Substitutions in an antibody Fv directed at a RelE/ParE family toxin

The target is a type II toxin-antitoxin system RelE/ParE family toxin from Bacteroidota: MRVNWSKAALSQLEKALDFISGQGFIDYAIEVEDGIVSRIENLPENYNIYPIDKYKNGNDGSFRAFEFNEYRVSYRIKKSEIKILRIRHTSRKPLNY

The starting Fv, numbered sequentially along each chain, is: VH: QVQLVQSGAEVKKPGSSVKVSCKASGGTFRKYGYSWVRQAPGQGLEWMGGIMLRFGVENYAQKFQGRVTITADESTSTAYMELSSLRSEDTAVYYCARGRLVNYEFHFWGQGTLVTVSS VL: DIQMTQSPSSLSASVGDRVTITCRASQSVSLRLNWYQQKPGKAPKLLIYAASRLASGVPSRFSGSGSGTDFTLTISSLQPEDFATYYCQQDSIDSSTFGQGTKVEIK

Predicted structure:
Amino acid sequence: MRVNWSKAALSQLEKALDFISGQGFIDYAIEVEDGIVSRIENLPENYNIYPIDKYKNGNDGSFRAFEFNEYRVSYRIKKSEIKILRIRHTSRKPLNY
Amino acid sequence: QVQLVQSGAEVKKPGSSVKVSCKASGGTFRKYGYSWVRQAPGQGLEWMGGIMLRFGVENYAQKFQGRVTITADESTSTAYMELSSLRSEDTAVYYCARGRLVNYEFHFWGQGTLVTVSS
Amino acid sequence: DIQMTQSPSSLSASVGDRVTITCRASQSVSLRLNWYQQKPGKAPKLLIYAASRLASGVPSRFSGSGSGTDFTLTISSLQPEDFATYYCQQDSIDSSTFGQGTKVEIK
Repeated sequence: MRVNWSKAALSQLEKALDFISGQGFIDYAIEVEDGIVSRIENLPENYNIYPIDKYKNGNDGSFRAFEFNEYRVSYRIKKSEIKILRIRHTSRKPLNY
Repeated sequence: QVQLVQSGAEVKKPGSSVKVSCKASGGTFRKYGYSWVRQAPGQGLEWMGGIMLRFGVENYAQKFQGRVTITADESTSTAYMELSSLRSEDTAVYYCARGRLVNYEFHFWGQGTLVTVSS
Repeated sequence: DIQMTQSPSSLSASVGDRVTITCRASQSVSLRLNWYQQKPGKAPKLLIYAASRLASGVPSRFSGSGSGTDFTLTISSLQPEDFATYYCQQDSIDSSTFGQGTKVEIK
């Protein structure tokens, strides 16, 4: 099982890191990047440890999410891959999808 | 302690291909992005492309799309760049470079590999 | 690809001078702008990353500023070892681009 990053998730990660860095917290931006990416890399072996994503309409149990350092990462479990769908700051109003 | 050691200089004929290696030491190979940057004699730096193993992504500059292939072998901690359909204007020093994590902030550089394309 | 334009292409200066080099991006790169120094026959050396942060071991006479599209590298008091070519570089997640370089020569 491999990890597949959507273009949206990659762009959202870049924008999150740009925001943190723009406030002058570059060391924290590095911590957030490493923490999010490390947790995603562990998903193939531990994909079921995080909750079902309550913001996914019609969720069949394959859509899950975790939070790290004020960011919510949403992913989907498929037969041969784990797809990273979006990365959003937790202070934003939750968006159903 | 981080070290990027590149393969030696090569002389090639037009129309052939070259494959340059870059062996990395220091740190976890998969954690970082690796890029290839070239410099023709008397010219500036030119990013060719890079590989980010953590994302499963390879990116290429538009100029080199279709002619360059960047790969990596995690078991040997080695990145590779292959440039095909060589021309005389491809004569350059080819550098590998490593980012801080998965970015193109090049804190570490290889020694460079001279590739000469002549008929 | 994002275009990076440096100014000037070359300059002549004396030891002790303040040197300013500018870099303009064709679209916003936020703070994702780095500066490198290169001496003949050597690999480039990172000076500044994230627009304004000094890389390890870089003297404090080097500074960077700017965001978005317009960026500046400043050498507050030029030293003999600072005669080199300087490059700006944008680093987006899907691409990177170098400026054409600025050669700093002894006057």

All structures and effects described here are computed predictions rather than measurements, and real binding may differ.

1. Heavy Lys31→Arg alters a salt-bridge partner of target Asp34, and light Tyr49→Phe a framework residue with no stable contact. This variant is predicted to bind about as tightly as the starting design, which remains the baseline. Arginine keeps the charge and the bridge, while phenylalanine makes no lasting contact.

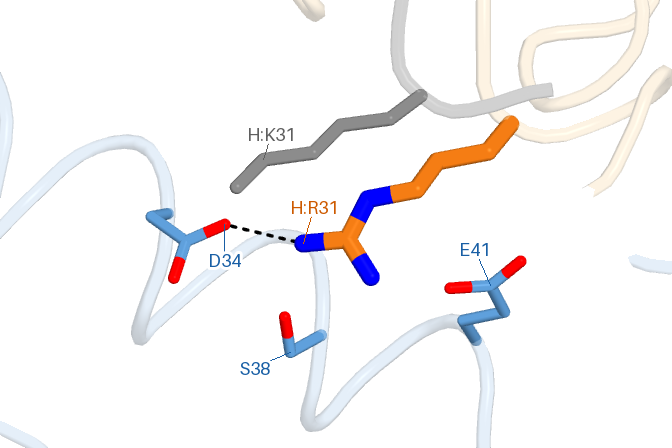
Heavy Lys31→Arg near target Asp34, with the old side chain gray, the new one orange and target residues blue. In every panel, a dashed line is a polar contact in that particular model; the text follows the consensus of the predictions, so the two can differ.

2. Light Ser30→Leu, Leu31→Glu and Tyr49→His replace residues that respectively graze target Asp18, rest on target Ser21 and lack a stable contact. Carrying all three, the binder is predicted to bind far worse than the baseline. No reliable pose emerges, although repulsion between the glutamate and this acidic surface is plausible.

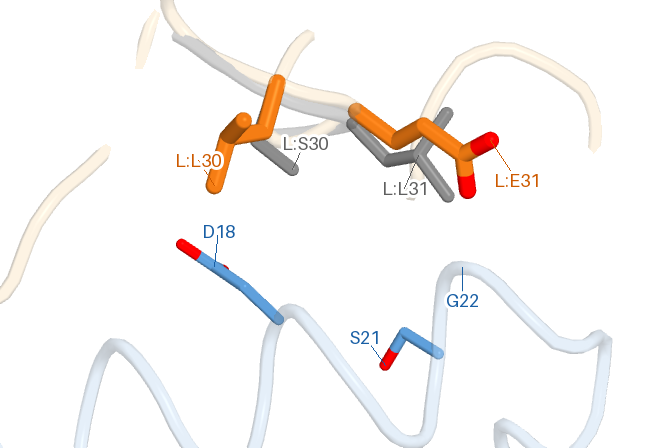
Light Leu31→Glu and Ser30→Leu, superposed on the earlier pose, near target Asp18 and Ser21.

3. Heavy Phe55→Pro replaces a ring lying against target Trp5, Leu10, Leu13 and Val37. Light Leu31→Tyr alters the contact with target Ser21, and light Arg53→Asn those with target Ile26 and Asp27. Introduced into the baseline, they produce a large predicted loss in binding. The complex cannot be placed with confidence; proline may uncover the hydrophobic patch or distort the loop, but its effect is not isolated.

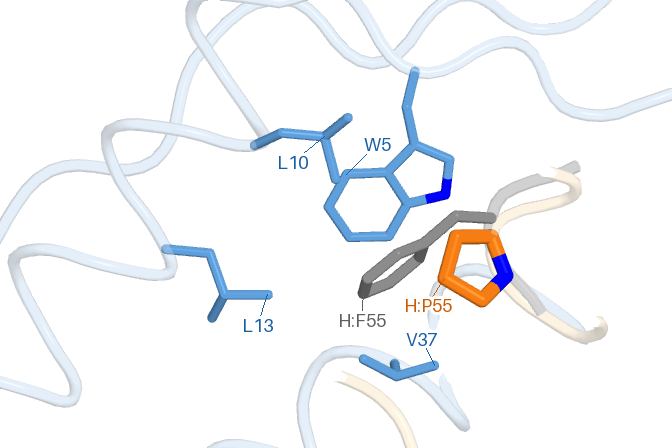
Heavy Phe55→Pro, superposed on the earlier pose, near target Trp5, Leu10, Leu13 and Val37.

4. Heavy Phe55→Tyr, on that patch, is combined with heavy Leu101→Phe, where leucine touches target Glu33, and light Asp94→Phe, where aspartate has no stable partner. The variant is expected to bind far more tightly, and becomes the baseline. Heavy Tyr55 keeps the packing and adds a hydrogen bond to target Glu33. Heavy Phe101 meets target Ala29 and Ile30, while light Phe94 covers target Lys7, Leu10 and Ser11. Wider nonpolar burial and the new bond probably share the credit.

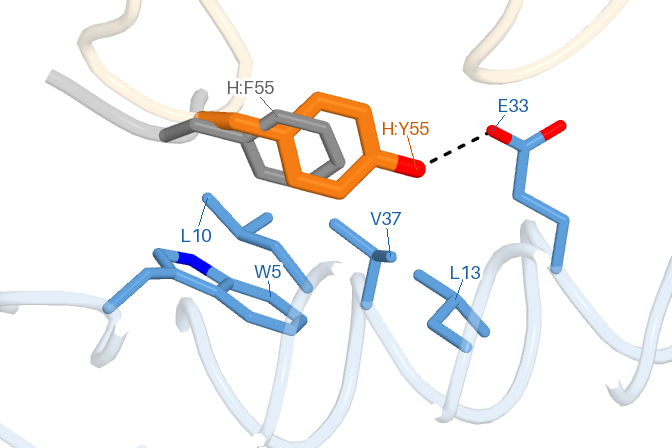
Heavy Phe55→Tyr among target Trp5, Leu10, Leu13, Glu33 and Val37.

5. Heavy Phe101→Tyr and light Phe94→Leu alter those newly packed phenylalanines, and heavy Asn103→Asp a residue skimming target Glu14 and Asp18. With these substitutions, the binder is expected to bind far worse. The pose shifts, both former phenylalanine sites lose most of their contact, and heavy Asp103 lies near target Glu33. Charge repulsion likely compounds the lost packing.

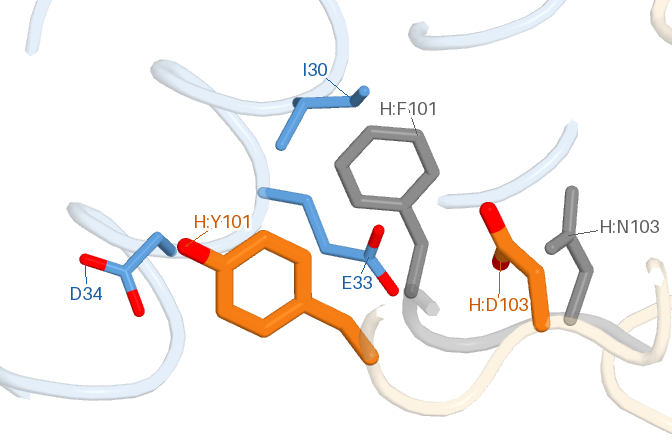
Heavy Phe101→Tyr and Asn103→Asp near target Ile30, Glu33 and Asp34, with the old binder superposed on the new pose.

6. Heavy Arg54→Met removes a residue that bridges to target Asp34 and Glu41, heavy Tyr55→Met the ring on the hydrophobic patch, and light Arg32→Lys an arginine paired with target Glu14 and Asp18. Together they produce a large loss in modelled binding. Lysine retains its salt bridges, but in a shifted pose those of heavy position 54 vanish, and heavy Met55 reaches only target Trp5 and Leu10. These losses may contribute, without establishing a cause.

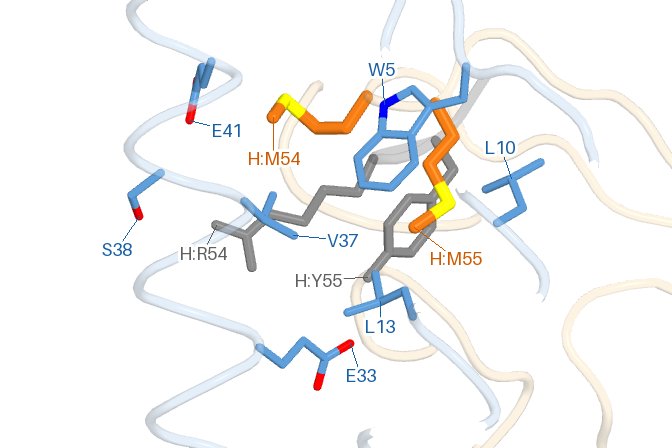
Heavy Tyr55→Met and Arg54→Met near target Trp5, Leu10, Val37 and Glu41.

7. Heavy Tyr55→Phe removes the hydroxyl bonded to target Glu33. With this substitution alone, the variant is predicted to bind less tightly than the baseline. The ring keeps the same hydrophobic partners, which suggests that the hydroxyl itself helps, by reaching a carboxylate at the edge of the patch.

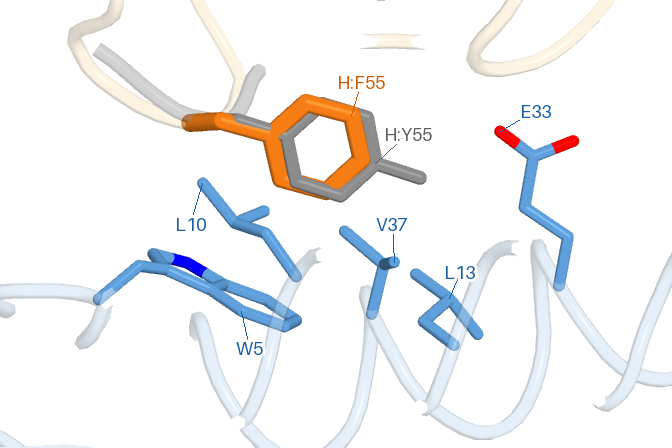
Heavy Tyr55→Phe beside target Trp5, Glu33 and Val37.

8. Heavy Arg54→Tyr, Tyr55→Trp and Phe101→Leu replace, respectively, the partner of target Asp34 and Glu41, the ring on the patch and the ring against target Ala29 and Ile30. Carrying them, the binder is predicted to bind far worse. It shifts, leaving heavy Tyr54 brushing target Val3 and heavy Trp55 on only target Trp5 and Val37; heavy Leu101 also moves to that valine. Adjacent bulky rings may fit this surface poorly.

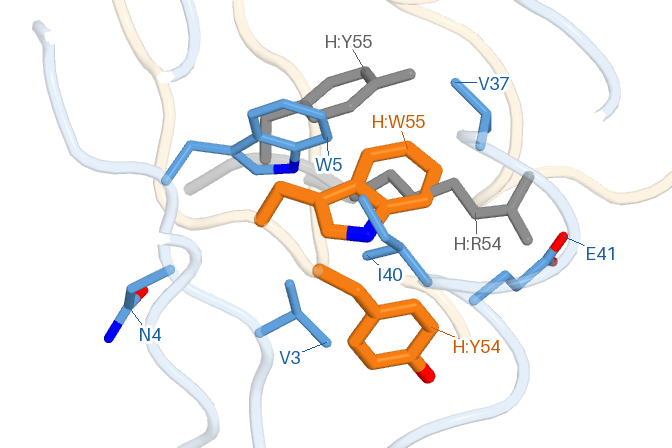
Heavy Tyr55→Trp and Arg54→Tyr near target Val3, Trp5 and Val37, with the old binder superposed on the new pose.

9. Light Ser92→Phe enlarges a residue in marginal contact with target Glu14, and light Phe94→Tyr modifies the ring on target Lys7, Leu10 and Ser11. Introduced into the baseline, the pair produces a large predicted loss in binding. Light Phe92 finds no stable partner, and light Tyr94 retains only target Leu10, which light Ile93 releases. Added bulk or polarity seems to unsettle the loop's packing.

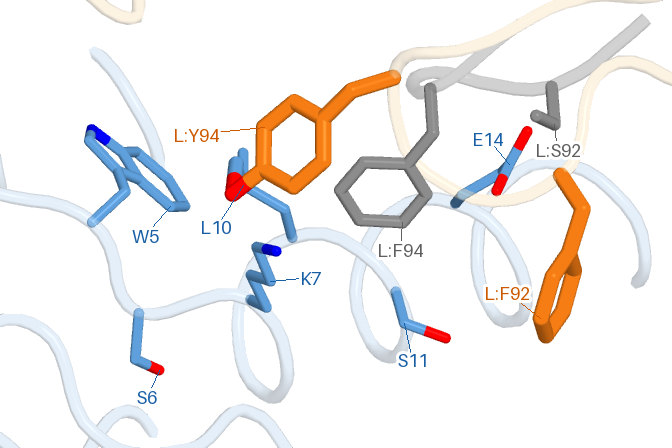
Light Phe94→Tyr and Ser92→Phe near target Lys7, Leu10, Ser11 and Glu14.

10. Heavy Phe101→Asn and light Phe94→Val remove the rings around target Ile30 and Leu10, while light Tyr49→Phe alters a residue that now touches target Ile26. This variant is expected to bind less tightly than the baseline. The asparagine scarcely reaches target Ile30 and neither new light residue holds a contact, probably because the smaller side chains fall short.

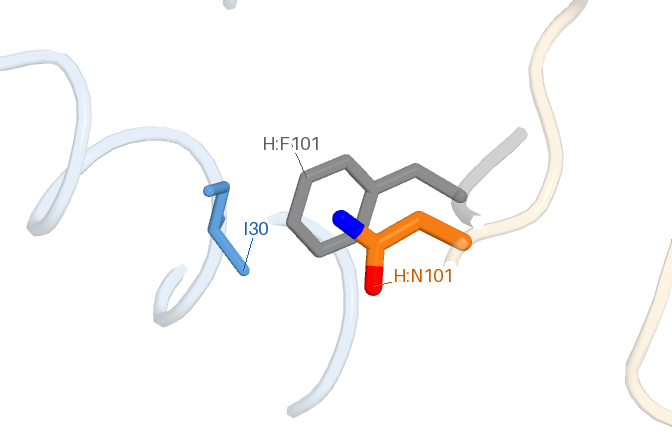
Heavy Phe101→Asn near target Ile30, with the old binder superposed on the new pose.

11. Heavy Arg54→Ile and Tyr55→Val put branched aliphatic residues in place of the partner of target Asp34 and Glu41 and the ring on the patch. Carrying both, the binder is expected to bind like the baseline, which is retained. In a shifted pose, heavy Ile54 lies on target Val37 and Glu41, and heavy Val55 on target Trp5 and Leu10. New packing elsewhere may compensate, so neither original residue appears indispensable. The methionines of variant 6 make these same contacts, which therefore cannot explain the different outcomes.

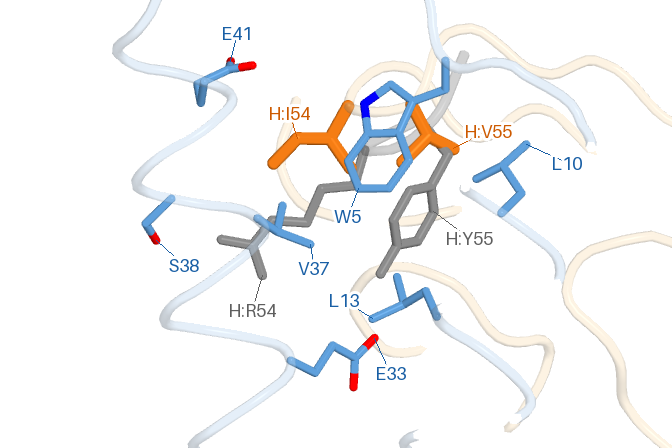
Heavy Tyr55→Val and Arg54→Ile near target Trp5, Leu10, Val37 and Glu41.

12. Heavy Arg54→His and light Arg32→Ile replace the arginines paired with target Asp34 and Glu41 and with target Glu14 and Asp18; light Ile93→Val shortens a residue on target Leu10 and Glu14. Together they produce a loss in computed binding. Valine preserves its contacts, but both sets of salt bridges disappear. Given variant 11, those of light Arg32 may matter more.

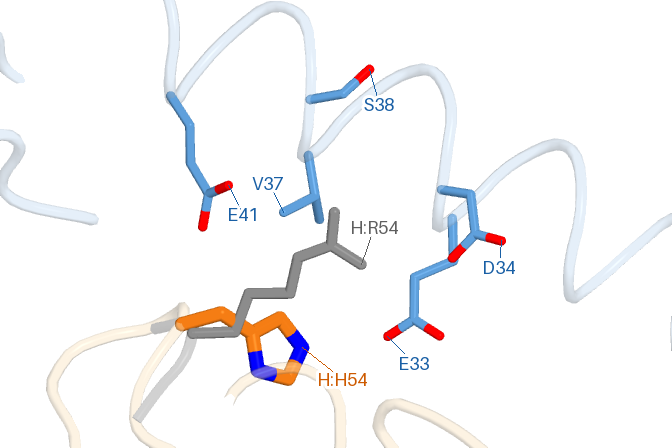
Heavy Arg54→His near target Asp34, Val37 and Glu41.

13. Heavy Tyr55→Trp and light Phe94→Pro replace rings that share target Leu10, and light Asp91→Glu lengthens a residue grazing target Glu14. The variant is predicted to bind far less tightly than the baseline. Without a dependable pose, crowding by tryptophan, backbone strain from proline and repulsion of the glutamate all remain conjecture.

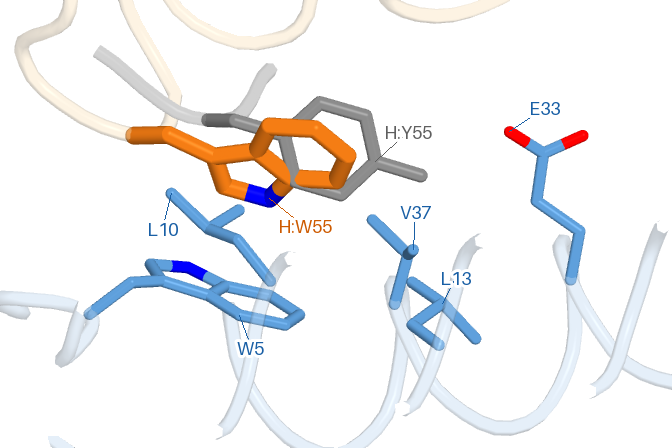
Heavy Tyr55→Trp with target Trp5, Leu10, Leu13 and Val37.

14. Heavy Gly99→Gln adds a side chain at a position without stable contact, and light Arg53→Lys replaces a hydrogen-bond donor to the backbone of target Gly22. Carrying both, the binder is predicted to bind better, and becomes the baseline. Glutamine holds no contact, and lysine only skims target Ser21 and Gly24. However, heavy Phe101 gains target Leu13 and Glu14, and heavy Arg54 exchanges target Glu41 for Glu33. The benefit may thus be indirect, through rearrangement of heavy CDR3.

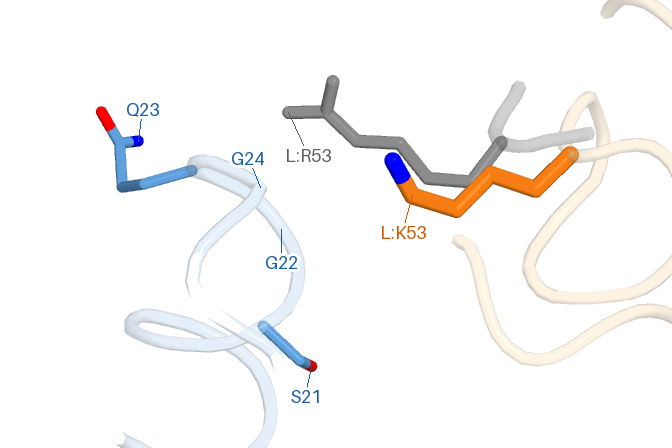
Light Arg53→Lys near target Ser21, Gly22 and Gly24.

15. Heavy Tyr104→Lys replaces a residue that lies against target Glu14 and hydrogen-bonds to it. Introduced into the baseline, it produces a predicted gain in binding and is carried forward. Lysine forms a salt bridge with the same glutamate, and light Ile93 gains packing there. Charge complementarity apparently outweighs some packing lost elsewhere.

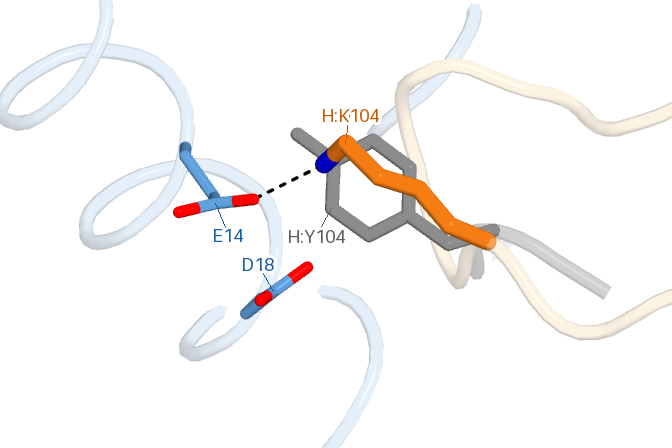
Heavy Tyr104→Lys near target Glu14 and Asp18.

16. Heavy Phe101→Glu replaces a ring now against target Leu13, Glu14, Leu17 and Glu33, and heavy Val102→Tyr a residue among target Leu17, Ile26, Ala29, Ile30 and Glu33. This variant is predicted to bind less tightly than the baseline. The tyrosine adds hydrogen bonds, including one to target Asp18, but the glutamate touches only target Glu33. Trading a packed ring for an acid beside another acid probably costs more than those bonds return.

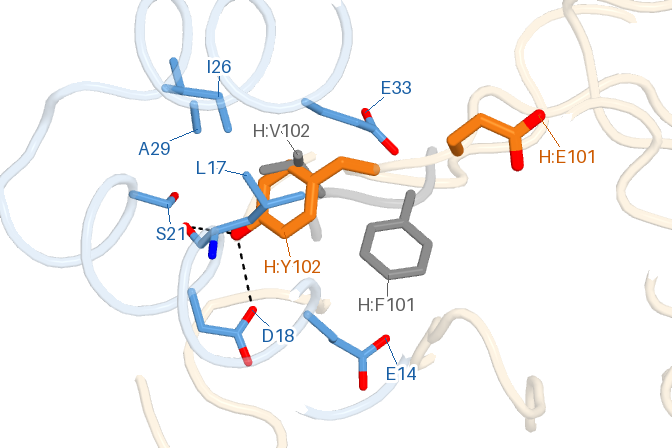
Heavy Val102→Tyr and Phe101→Glu near target Leu17, Asp18, Ile26 and Glu33.

17. Heavy Asn103→Ile replaces a residue now hydrogen-bonded to target Ser21, and light Ser92→Glu one at the fringe of target Glu14. With this pair, the binder is expected to bind worse than the baseline. Isoleucine rests on target Ile26 instead and the glutamate stays peripheral, while light Ile93 and Phe94 lose target Leu10 and Lys7, respectively. The missing hydrogen bond and neighbouring like charges may both contribute.

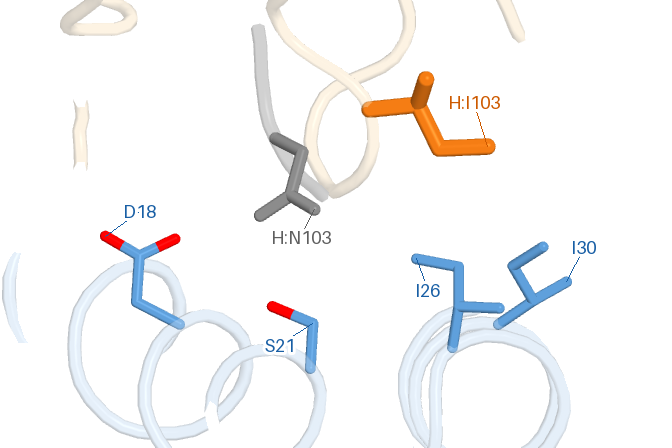
Heavy Asn103→Ile near target Ser21 and Ile26.

The best design overall is variant 15, which has a confidently modelled interface and is predicted to bind far better than the start. It carries heavy Phe55→Tyr, Gly99→Gln, Leu101→Phe and Tyr104→Lys, with light Arg53→Lys and Asp94→Phe.

Its sequence is: VH: QVQLVQSGAEVKKPGSSVKVSCKASGGTFRKYGYSWVRQAPGQGLEWMGGIMLRYGVENYAQKFQGRVTITADESTSTAYMELSSLRSEDTAVYYCARQRFVNKEFHFWGQGTLVTVSS VL: DIQMTQSPSSLSASVGDRVTITCRASQSVSLRLNWYQQKPGKAPKLLIYAASKLASGVPSRFSGSGSGTDFTLTISSLQPEDFATYYCQQDSIFSSTFGQGTKVEIK

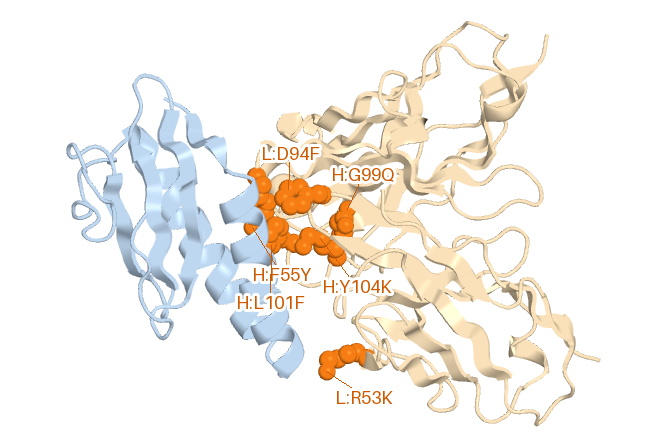
The final complex, with the target pale blue, the binder pale orange and side chains that differ from the start as orange spheres.

Against this target, the predictions favor hydrophobic packing bordered by positive charge. Heavy position 55 is best served by tyrosine, which covers target Trp5, Leu10, Leu13 and Val37 while bonding to target Glu33, although valine is tolerated alongside heavy Ile54. Phenylalanines at heavy 101 and light 94, with aliphatic heavy Val102 and light Ile93, extend the packing along the target's helices, and neutral, polar heavy Asn103 bonds to target Ser21. Heavy Lys104 and light Arg32 complement the acidic site formed by target Glu14 and Asp18, while heavy Arg30, Lys31 and Arg54 meet the cluster of target Glu33, Asp34 and Glu41.

The predictions disfavor new acidic residues near these carboxylates, proline or tryptophan at heavy 55, and replacement of heavy Phe101, light Phe94 or light Arg32. These cautions rest on combined substitutions; only the preferences for heavy Tyr55 and Lys104 are tested singly.